# Side-chain substitutions in a minibinder against a Halobacillus copper-binding protein

The target is a four-helix bundle copper-binding protein from Halobacillus.

Target sequence: MSVCDPKILVERTNLLKECADAYAYAVEVVSKNSVMAEDISRSCAEVCYQSAEECLSLDHDALAEELYNMCYQYAVLCEKIIGNNKPAYEKAQLKESS

Starting binder: MTVEEIRERLEKRLDDPNVSPATVRFIKSVIEPAEKPDPEGAVEIQKGLIAAHKLMMDTNDEPDRDLLWDLFDVIVKFLQEQA

Here is the predicted structure of the unmutated complex.
């Protein structure tokens, strides 16, 4: 591939945006103390894992591997929210109040 | 979204005194290639997206992170228009 197929470039960008949006939504839901926060964050993590795998399946180059890593990082971040779900948002509230 | 719209949207945010000068310089370096409407520019912008994400993950200052997040979103929209 001389440069980058525009279709592949857009698809990779969309996959990364889906991960970023999923993570941002998970963070928002946790910050609002939603009863759905854990389930939503778990689903967001799964979206990010699937996106990471698709980044490698589209076209194999260094950029695809970098995007895979970024999507994977978003998945890990979503899982961190799950692990710190209730304590994290409560601590954030206390720190802001303190 | 056009390059000019990207610049105008970010320009006011780039003057925020709460954002470090290093972050401002980084953001400008990422959007500069987007002013060139060619495939090499699009590849450079995608590399900038990766670099922005890495910097965002390493930055603890809220104003800097917020601006990097906005840059990320704007670049994604720009790249979608390249298709």
């Amino acid at each position: 591939m001389s440069v980058c197929d525009p279709k592949i470039l857009v698809e990779r960008t969309n996959l990364l945006k889906e991960c970023a949006d999923a993570y941002a939504y998970a963070v928002e839901v946790v910050s609002k103390n939603s009863v759905m926060a854990e389930d939503i964050s778990r689903s967001c993590a799964e979206v990010c894992y699937q996106s990471a795998e698709e980044c490698l399946s589209l076209d194999h180059d260094a950029l695809a591997e970098e995007l895979y890593n970024m999507c994977y990082q978003y998945a890990v971040l979503c899982e961190k929210i799950i692990g710190n779900n209730k304590p994290a948002y409560e601590k954030a509230q206390l720190k802001e109040s303190s | 979204m056009t390059v000019e719209e990207i610049r105008e949207r970010l320009e006011k945010r780039l003057d925020d005194p709460n954002v470090s000068p290093a972050t401002v310089r980084f953001i400008k370096s990422v959007i500069e290639p987007a002013e060139k409407p060619d495939p090499e520019g699009a590849v450079e912008i995608q590399k900038g997206l990766i670099a922005a994400h890495k910097l965002m993950m390493d930055t603890n200052d809220e104003p800097d992170r917020d601006l990097l997040w906005d840059l990320f979103d704007v670049i994604v929209k720009f790249l979608q228009e390249q298709a």

All structures and binding outcomes here are computed predictions, not measurements.

## Along binder helix 3

E40S is predicted to weaken binding to the target. It removes a negative charge from binder helix 3, but neither version docks convincingly, so no contacts explain the drop. The starting binder remains the reference, the best design so far.

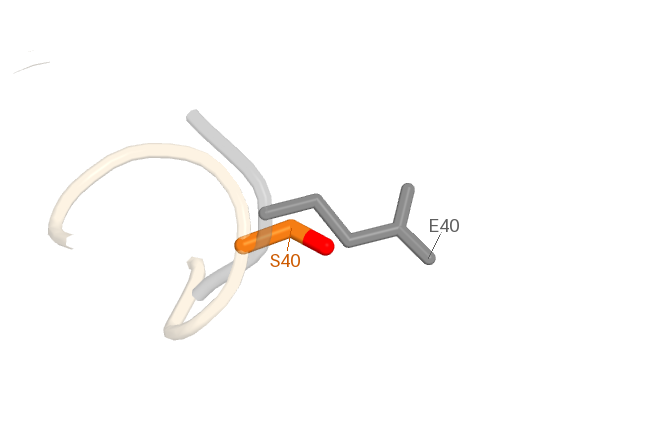
E40S, with no target residue near enough to draw; close-ups show old side chains in gray, new ones in orange and target residues in blue. The close-ups each come from a single predicted structure, whose polar contacts are dashed; some don't hold up in repeat predictions, and the text doesn't count them.

K47R+K54R+M57V+Q80N is classed as strongly affinity-enhancing in the prediction and becomes the reference. The binder now has a defined placement. Its Arg47 lies against target Leu63 and forms a salt bridge with Glu66, while its Arg54 rests on target Met70 and hydrogen-bonds to Gln73. Binder Val57 meets a hydrophobic target patch of Met70, Tyr74 and Leu77, and binder Asn80 hydrogen-bonds to target Asn14. The credit belongs to the set.

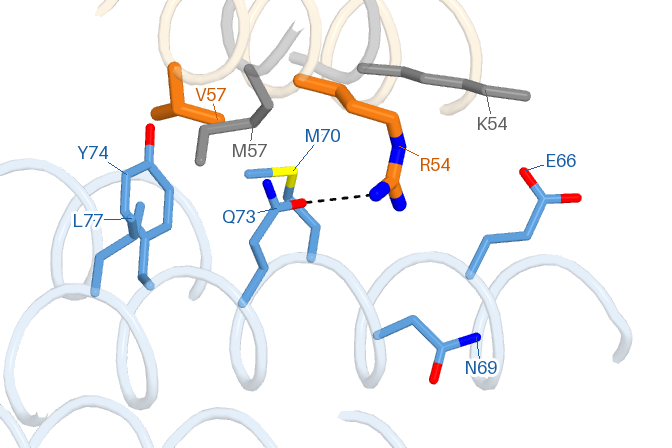
M57V and K54R beside target Met70, Gln73, Tyr74 and Leu77.

For R47K+D73E, the computed call is much weaker binding than the reference. Binder Arg47 and Asp73 normally pair with target Glu66 and Lys17, respectively, but this candidate cannot be placed reliably. Both charges are preserved, so side-chain geometry probably matters at one or both sites.

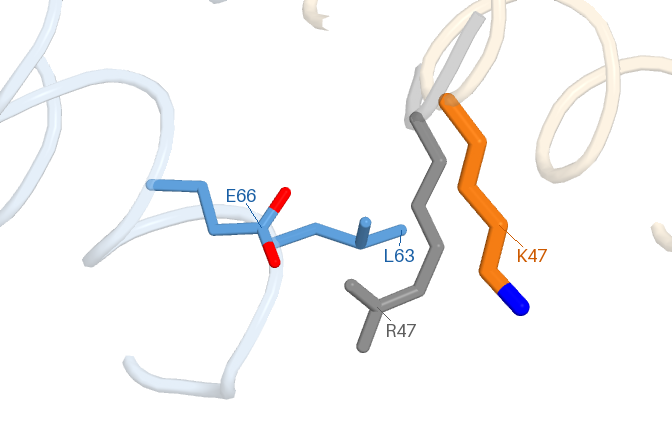
R47K near target Leu63 and Glu66.

After I50L+F72E+V76A, the binder is expected to bind far more loosely. Its Leu50 keeps isoleucine's contacts with target Glu66 and Leu67 and adds Leu16 and Met70. Binder Glu72 still meets target Lys17, but Ala76 loses valine's packing on target Thr13 and Lys17. Lost nonpolar surface on helix 4 may outweigh the added contacts.

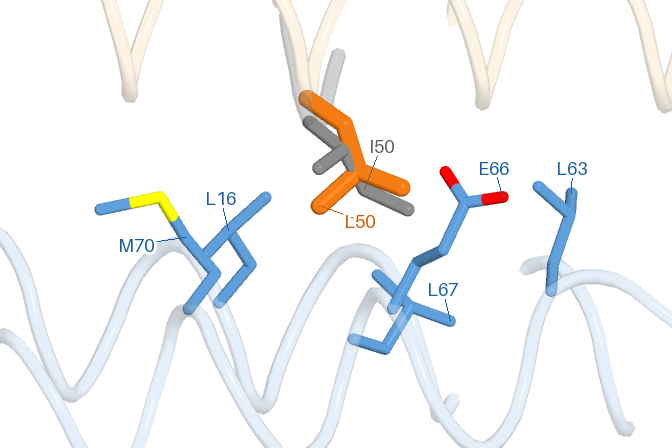
I50L among target Leu16, Glu66, Leu67 and Met70.

Checked in silico, Q46Y+R47N+L49F+L79K looks like a major downgrade, with no dependable docking. It replaces the binder's hydrogen-bond partner for target Arg12 and its salt-bridge partner for Glu66. It also enlarges binder Leu49 beside target Thr13 and puts a charge where binder Leu79 meets target Leu9 and Thr13. Any of these could be responsible.

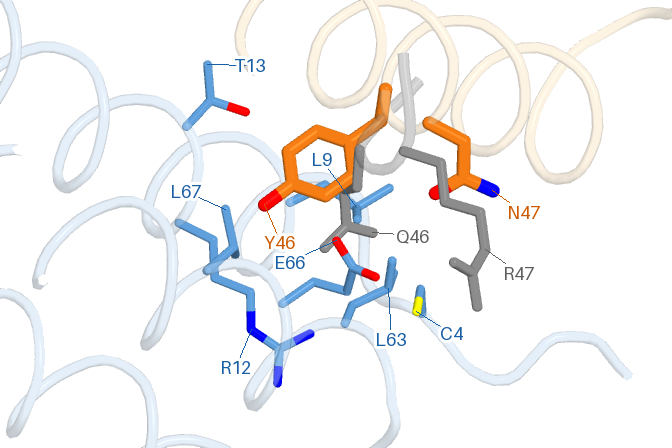
Q46Y and R47N near target Leu9, Arg12, Leu63 and Glu66.

## Binder helix 4 and its neighbors on helix 3

N80D sharply weakens predicted binding. Binder Asn80 hydrogen-bonds to target Asn14, whereas the aspartate version has no trustworthy placement. Aspartate is similar in size but trades the amide's hydrogen-bond donor for a negative charge.

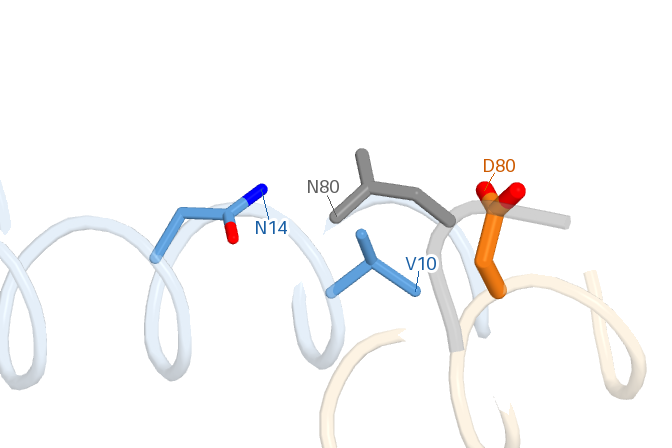
N80D beside target Val10 and Asn14.

N80E is classed as affinity-neutral in the model, so the reference stands. Binder Glu80 gives up the bond to target Asn14 and leans on Val10. Neither charge nor the lost bond alone therefore explains the aspartate result; glutamate's extra reach may allow compensating packing.

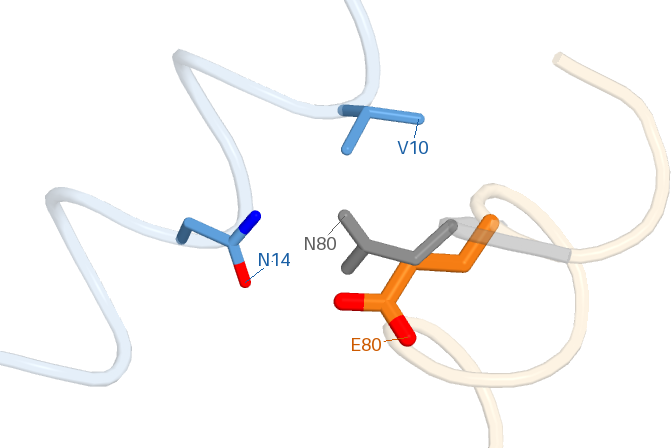
N80E beside target Val10 and Asn14.

The computed call on P39Q+R54K is greatly weakened binding. In the reference, binder Pro39 touches target Val3 and binder Arg54 engages target Met70 and Gln73; the candidate finds no convincing fit. Losing proline's rigidity or arginine's broad hydrogen-bonding group could account for it.

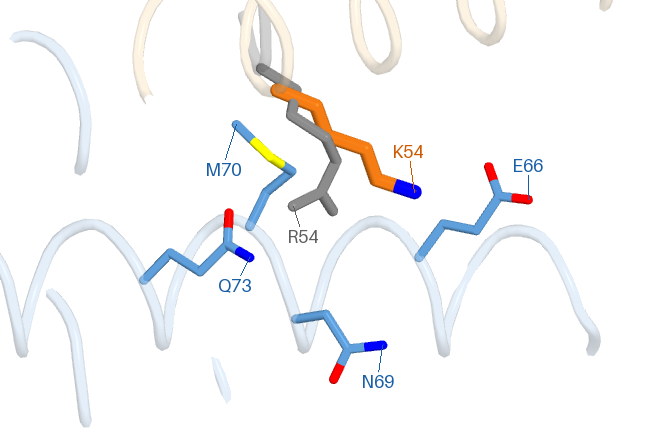
R54K near target Met70 and Gln73.

After A42Y+N80D, binding is predicted to be much looser. Binder Tyr42 presses on target Pro6 and Leu9, where alanine only grazes Cys4 and Leu9. Binder Asp80, however, loses the bond to target Asn14 and hardly reaches Val10. Since N80D is harmful alone, the tyrosine cannot be judged separately.

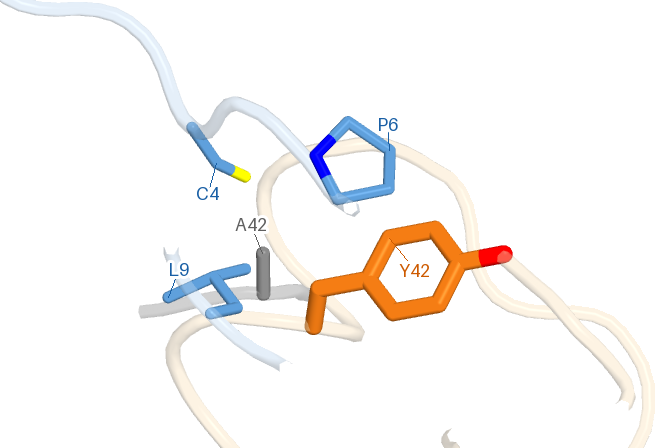
A42Y beside target Cys4, Pro6 and Leu9.

In silico, I75F looks like a severe downgrade. Binder Ile75 makes no consistent target contact, yet phenylalanine leaves the docking uncertain. The ring might disturb the binder's own packing, but the contacts do not settle this.

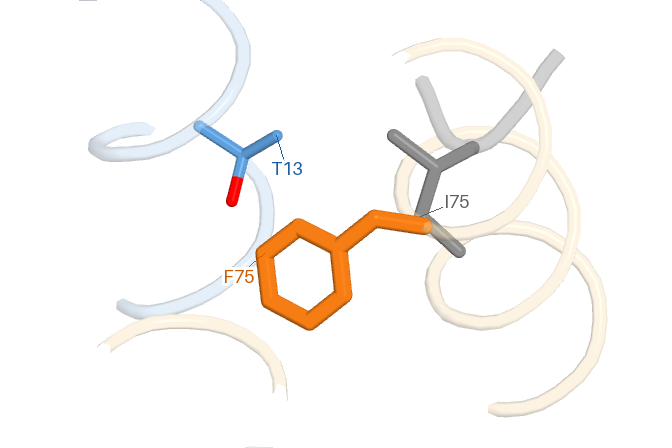
I75F with target Thr13.

E40M+F72V+L79I+N80V greatly weakens modelled binding. Binder Val72 loses phenylalanine's contact with target Lys17, and binder Val80 cannot hydrogen-bond to target Asn14. Binder Ile79 retains target Leu9 and Thr13, and position 40 stays out of contact, making 72 and 80 the likelier culprits.

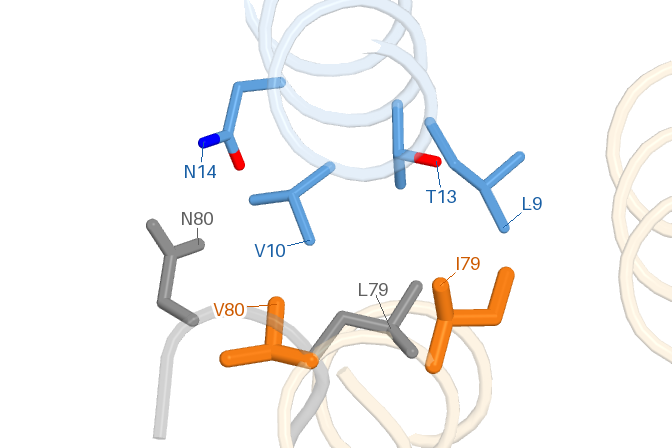
L79I and N80V near target Leu9, Val10, Thr13 and Asn14.

A42L+V76Q is predicted to be affinity-enhancing and becomes the reference. Binder Leu42 reaches target Pro6. Binder Gln76 gives up valine's packing on target Thr13 but keeps Lys17 and adds a hydrogen bond to Asn14. A long amide plausibly suits this polar stretch, though neither substitution is tested alone. Binder Met56 also gains contact with target Tyr74.

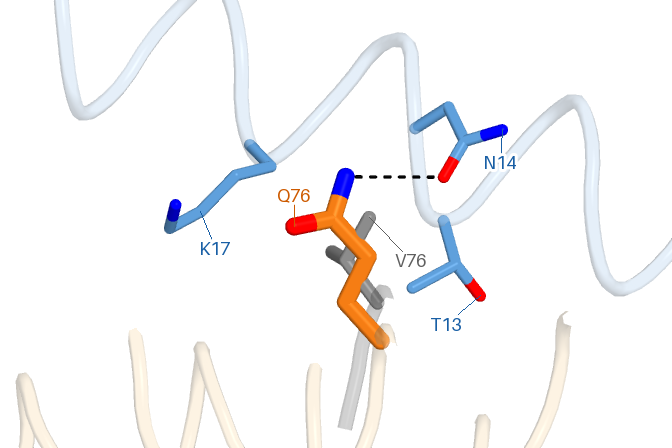
V76Q beside target Thr13, Asn14 and Lys17.

## The middle and end of binder helix 3

For Q46N+L49A, the computed call is far weaker binding, and a reliable placement is lost. In the reference, binder Gln46 hydrogen-bonds to target Arg12, Thr13 and the Leu9 backbone, a network asparagine may be too short to reach. Binder Leu49 only brushes target Thr13, but trimming it could also contribute.

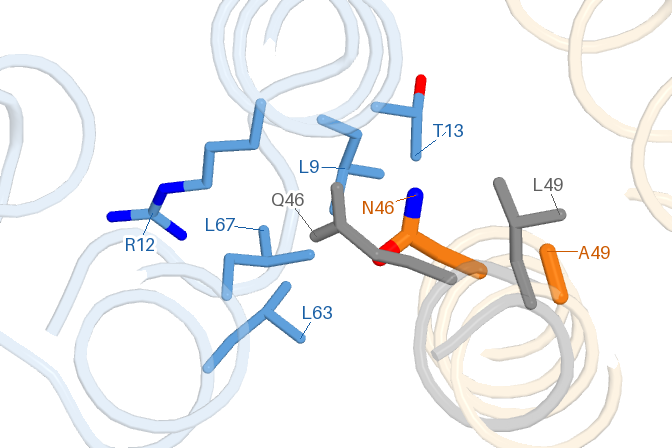
Q46N and L49A near target Leu9, Arg12 and Thr13.

After M56W, the binder is expected to bind tighter, and this candidate is carried forward. Methionine touches only target Tyr74, while tryptophan spans Tyr23 and Tyr74. Its broad ring probably covers this aromatic patch better, and here the gain traces to a single substitution.

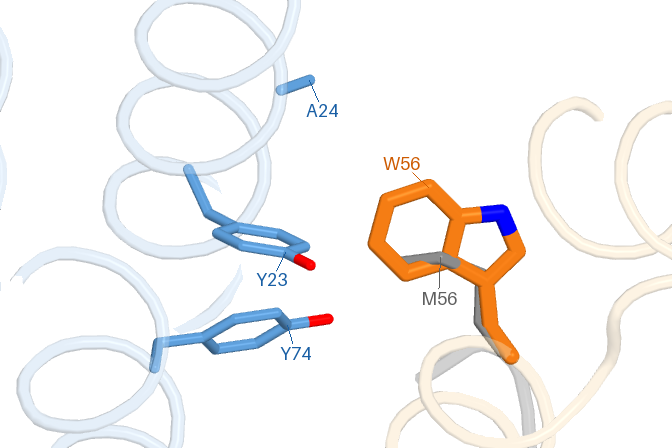
M56W beside target Tyr23, Ala24 and Tyr74.

Checked computationally, R54M+F72E looks like a large downgrade. Binder Met54 still rests on target Met70, and binder Glu72 even adds a salt bridge to target Lys17. Elsewhere, binder Trp69 leaves target Ala24 and binder Gln76 loses a hydrogen bond to target Thr13. The new charge pair apparently cannot repay the loss of the arginine, the aromatic ring or both.

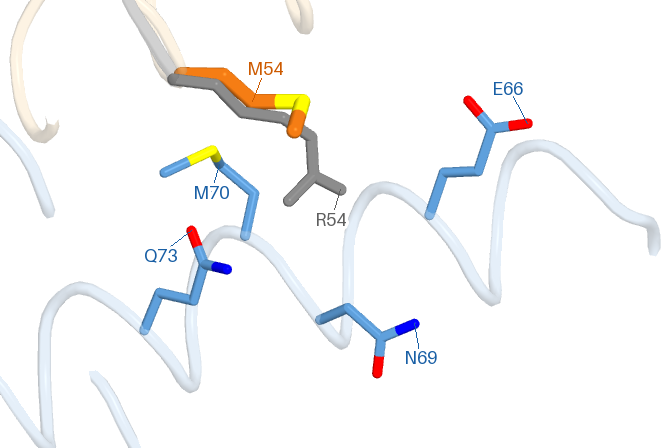
R54M near target Met70 and Gln73.

R47Y+Q82E weakens predicted binding. Binder Tyr47 loses arginine's salt bridge to target Glu66 and finds no lasting partner, while binder Glu82 sits more firmly on target Pro6 than glutamine does. The whole binder shifts, suggesting that the arginine helps set its position.

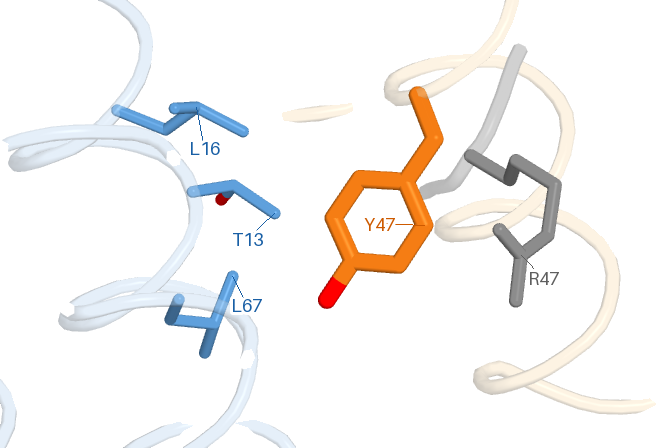
R47Y with target Thr13, Leu16 and Leu67, the old binder overlaid on the new pose.

L49A+Q82S is classed as strongly affinity-reducing in the model. Binder Ala49 only skims target Thr13, where leucine packs, and binder Ser82 loses a faint contact with target Pro6. Both candidates containing L49A fare poorly, which suggests that bulk matters there, although neither isolates it.

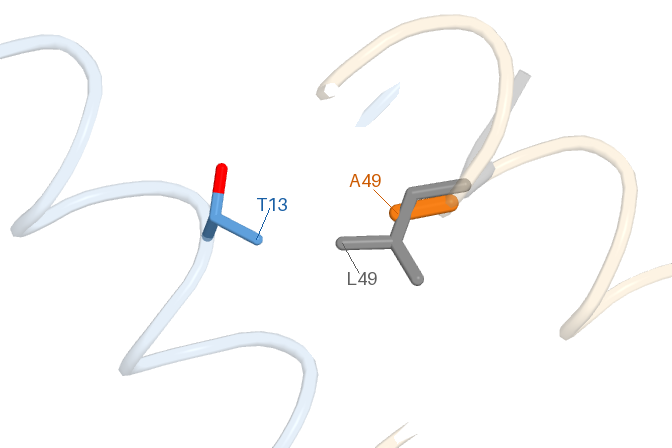
L49A beside target Thr13.

## In and around the interface rim

For V24A+P33A+E81D, the computed call is improved binding, making this the reference. None of these binder positions, two in helix 2 and one in helix 4, consistently touches the target before or after. Packing appears elsewhere, between binder Val43, Gln76 and Leu79 and target Leu9, Lys17 and Val10, respectively. The effect is presumably indirect.

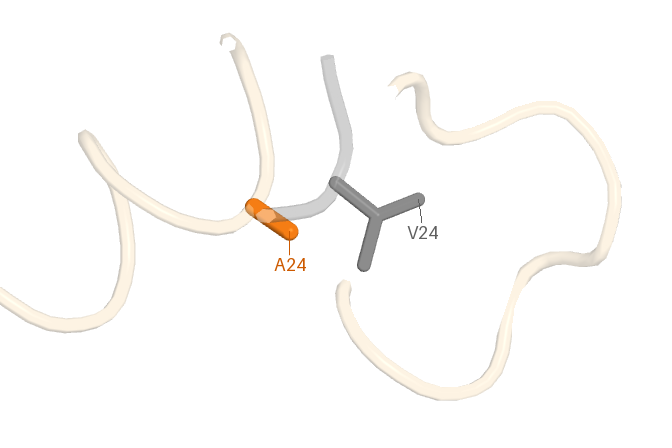
V24A, with no target residue close enough to show.

After V43E, the binder is predicted to bind more loosely, so valine stays. Binder Glu43 meets target Leu63 instead of Leu9, and binder Leu42 also loses target Leu9. A carboxylate is probably a poor match for these leucines.

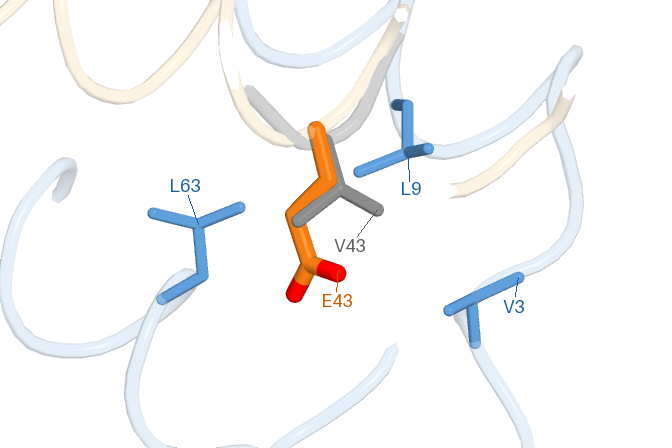
V43E near target Val3, Leu9 and Leu63.

## The whole interface

The best design carries V24A+P33A+A42L+K47R+K54R+M56W+M57V+V76Q+Q80N+E81D. It has a confidently modelled interface and is predicted to bind far better than the start.

Best binder: MTVEEIRERLEKRLDDPNVSPATARFIKSVIEAAEKPDPEGLVEIQRGLIAAHRLWVDTNDEPDRDLLWDLFDVIQKFLNDQA

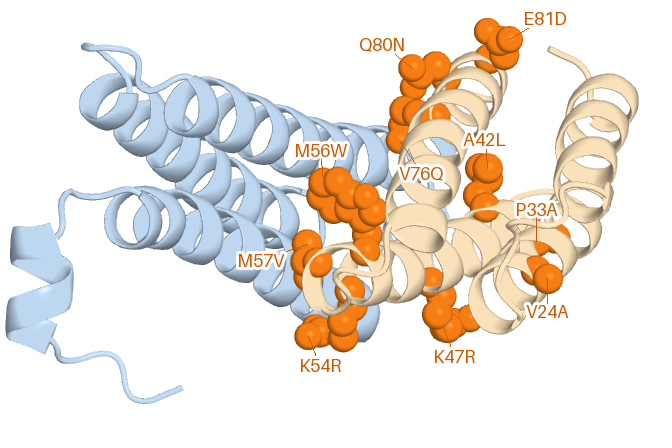
The final complex, with the target pale blue, the binder pale orange and side chains that differ from the start as orange spheres.

On binder helix 3, the predictions favor hydrophobic side chains at both ends: Leu42 and Val43 against target Leu9, and Trp56 and Val57 across target Tyr23, Met70, Tyr74 and Leu77. Between them, they favor a long amide at 46 for target Arg12, aliphatic bulk at 49 and 50, and arginines at 47 and 54. In the final model those arginines pack against target Leu63 and Met70 without their earlier polar bonds. Binder His53, which hydrogen-bonds to target Tyr74, is untested.

On helix 4, the favored pattern is Phe72 along target Lys17, Leu79 on target Val10 and Thr13, and amides at 76 and 80 for target Asn14, with glutamate tolerated at 80. Binder Trp69, also untested, covers target Ala20, Asp21 and Ala24.

Single substitutions argue against binder Asp80, Phe75 and Glu43, and against Ser40 in the starting design. Combined ones caution against shortening 46 or 49 and against replacing Phe72 or either arginine. Neither a conserved charge nor an extra contact guarantees that predicted binding will hold.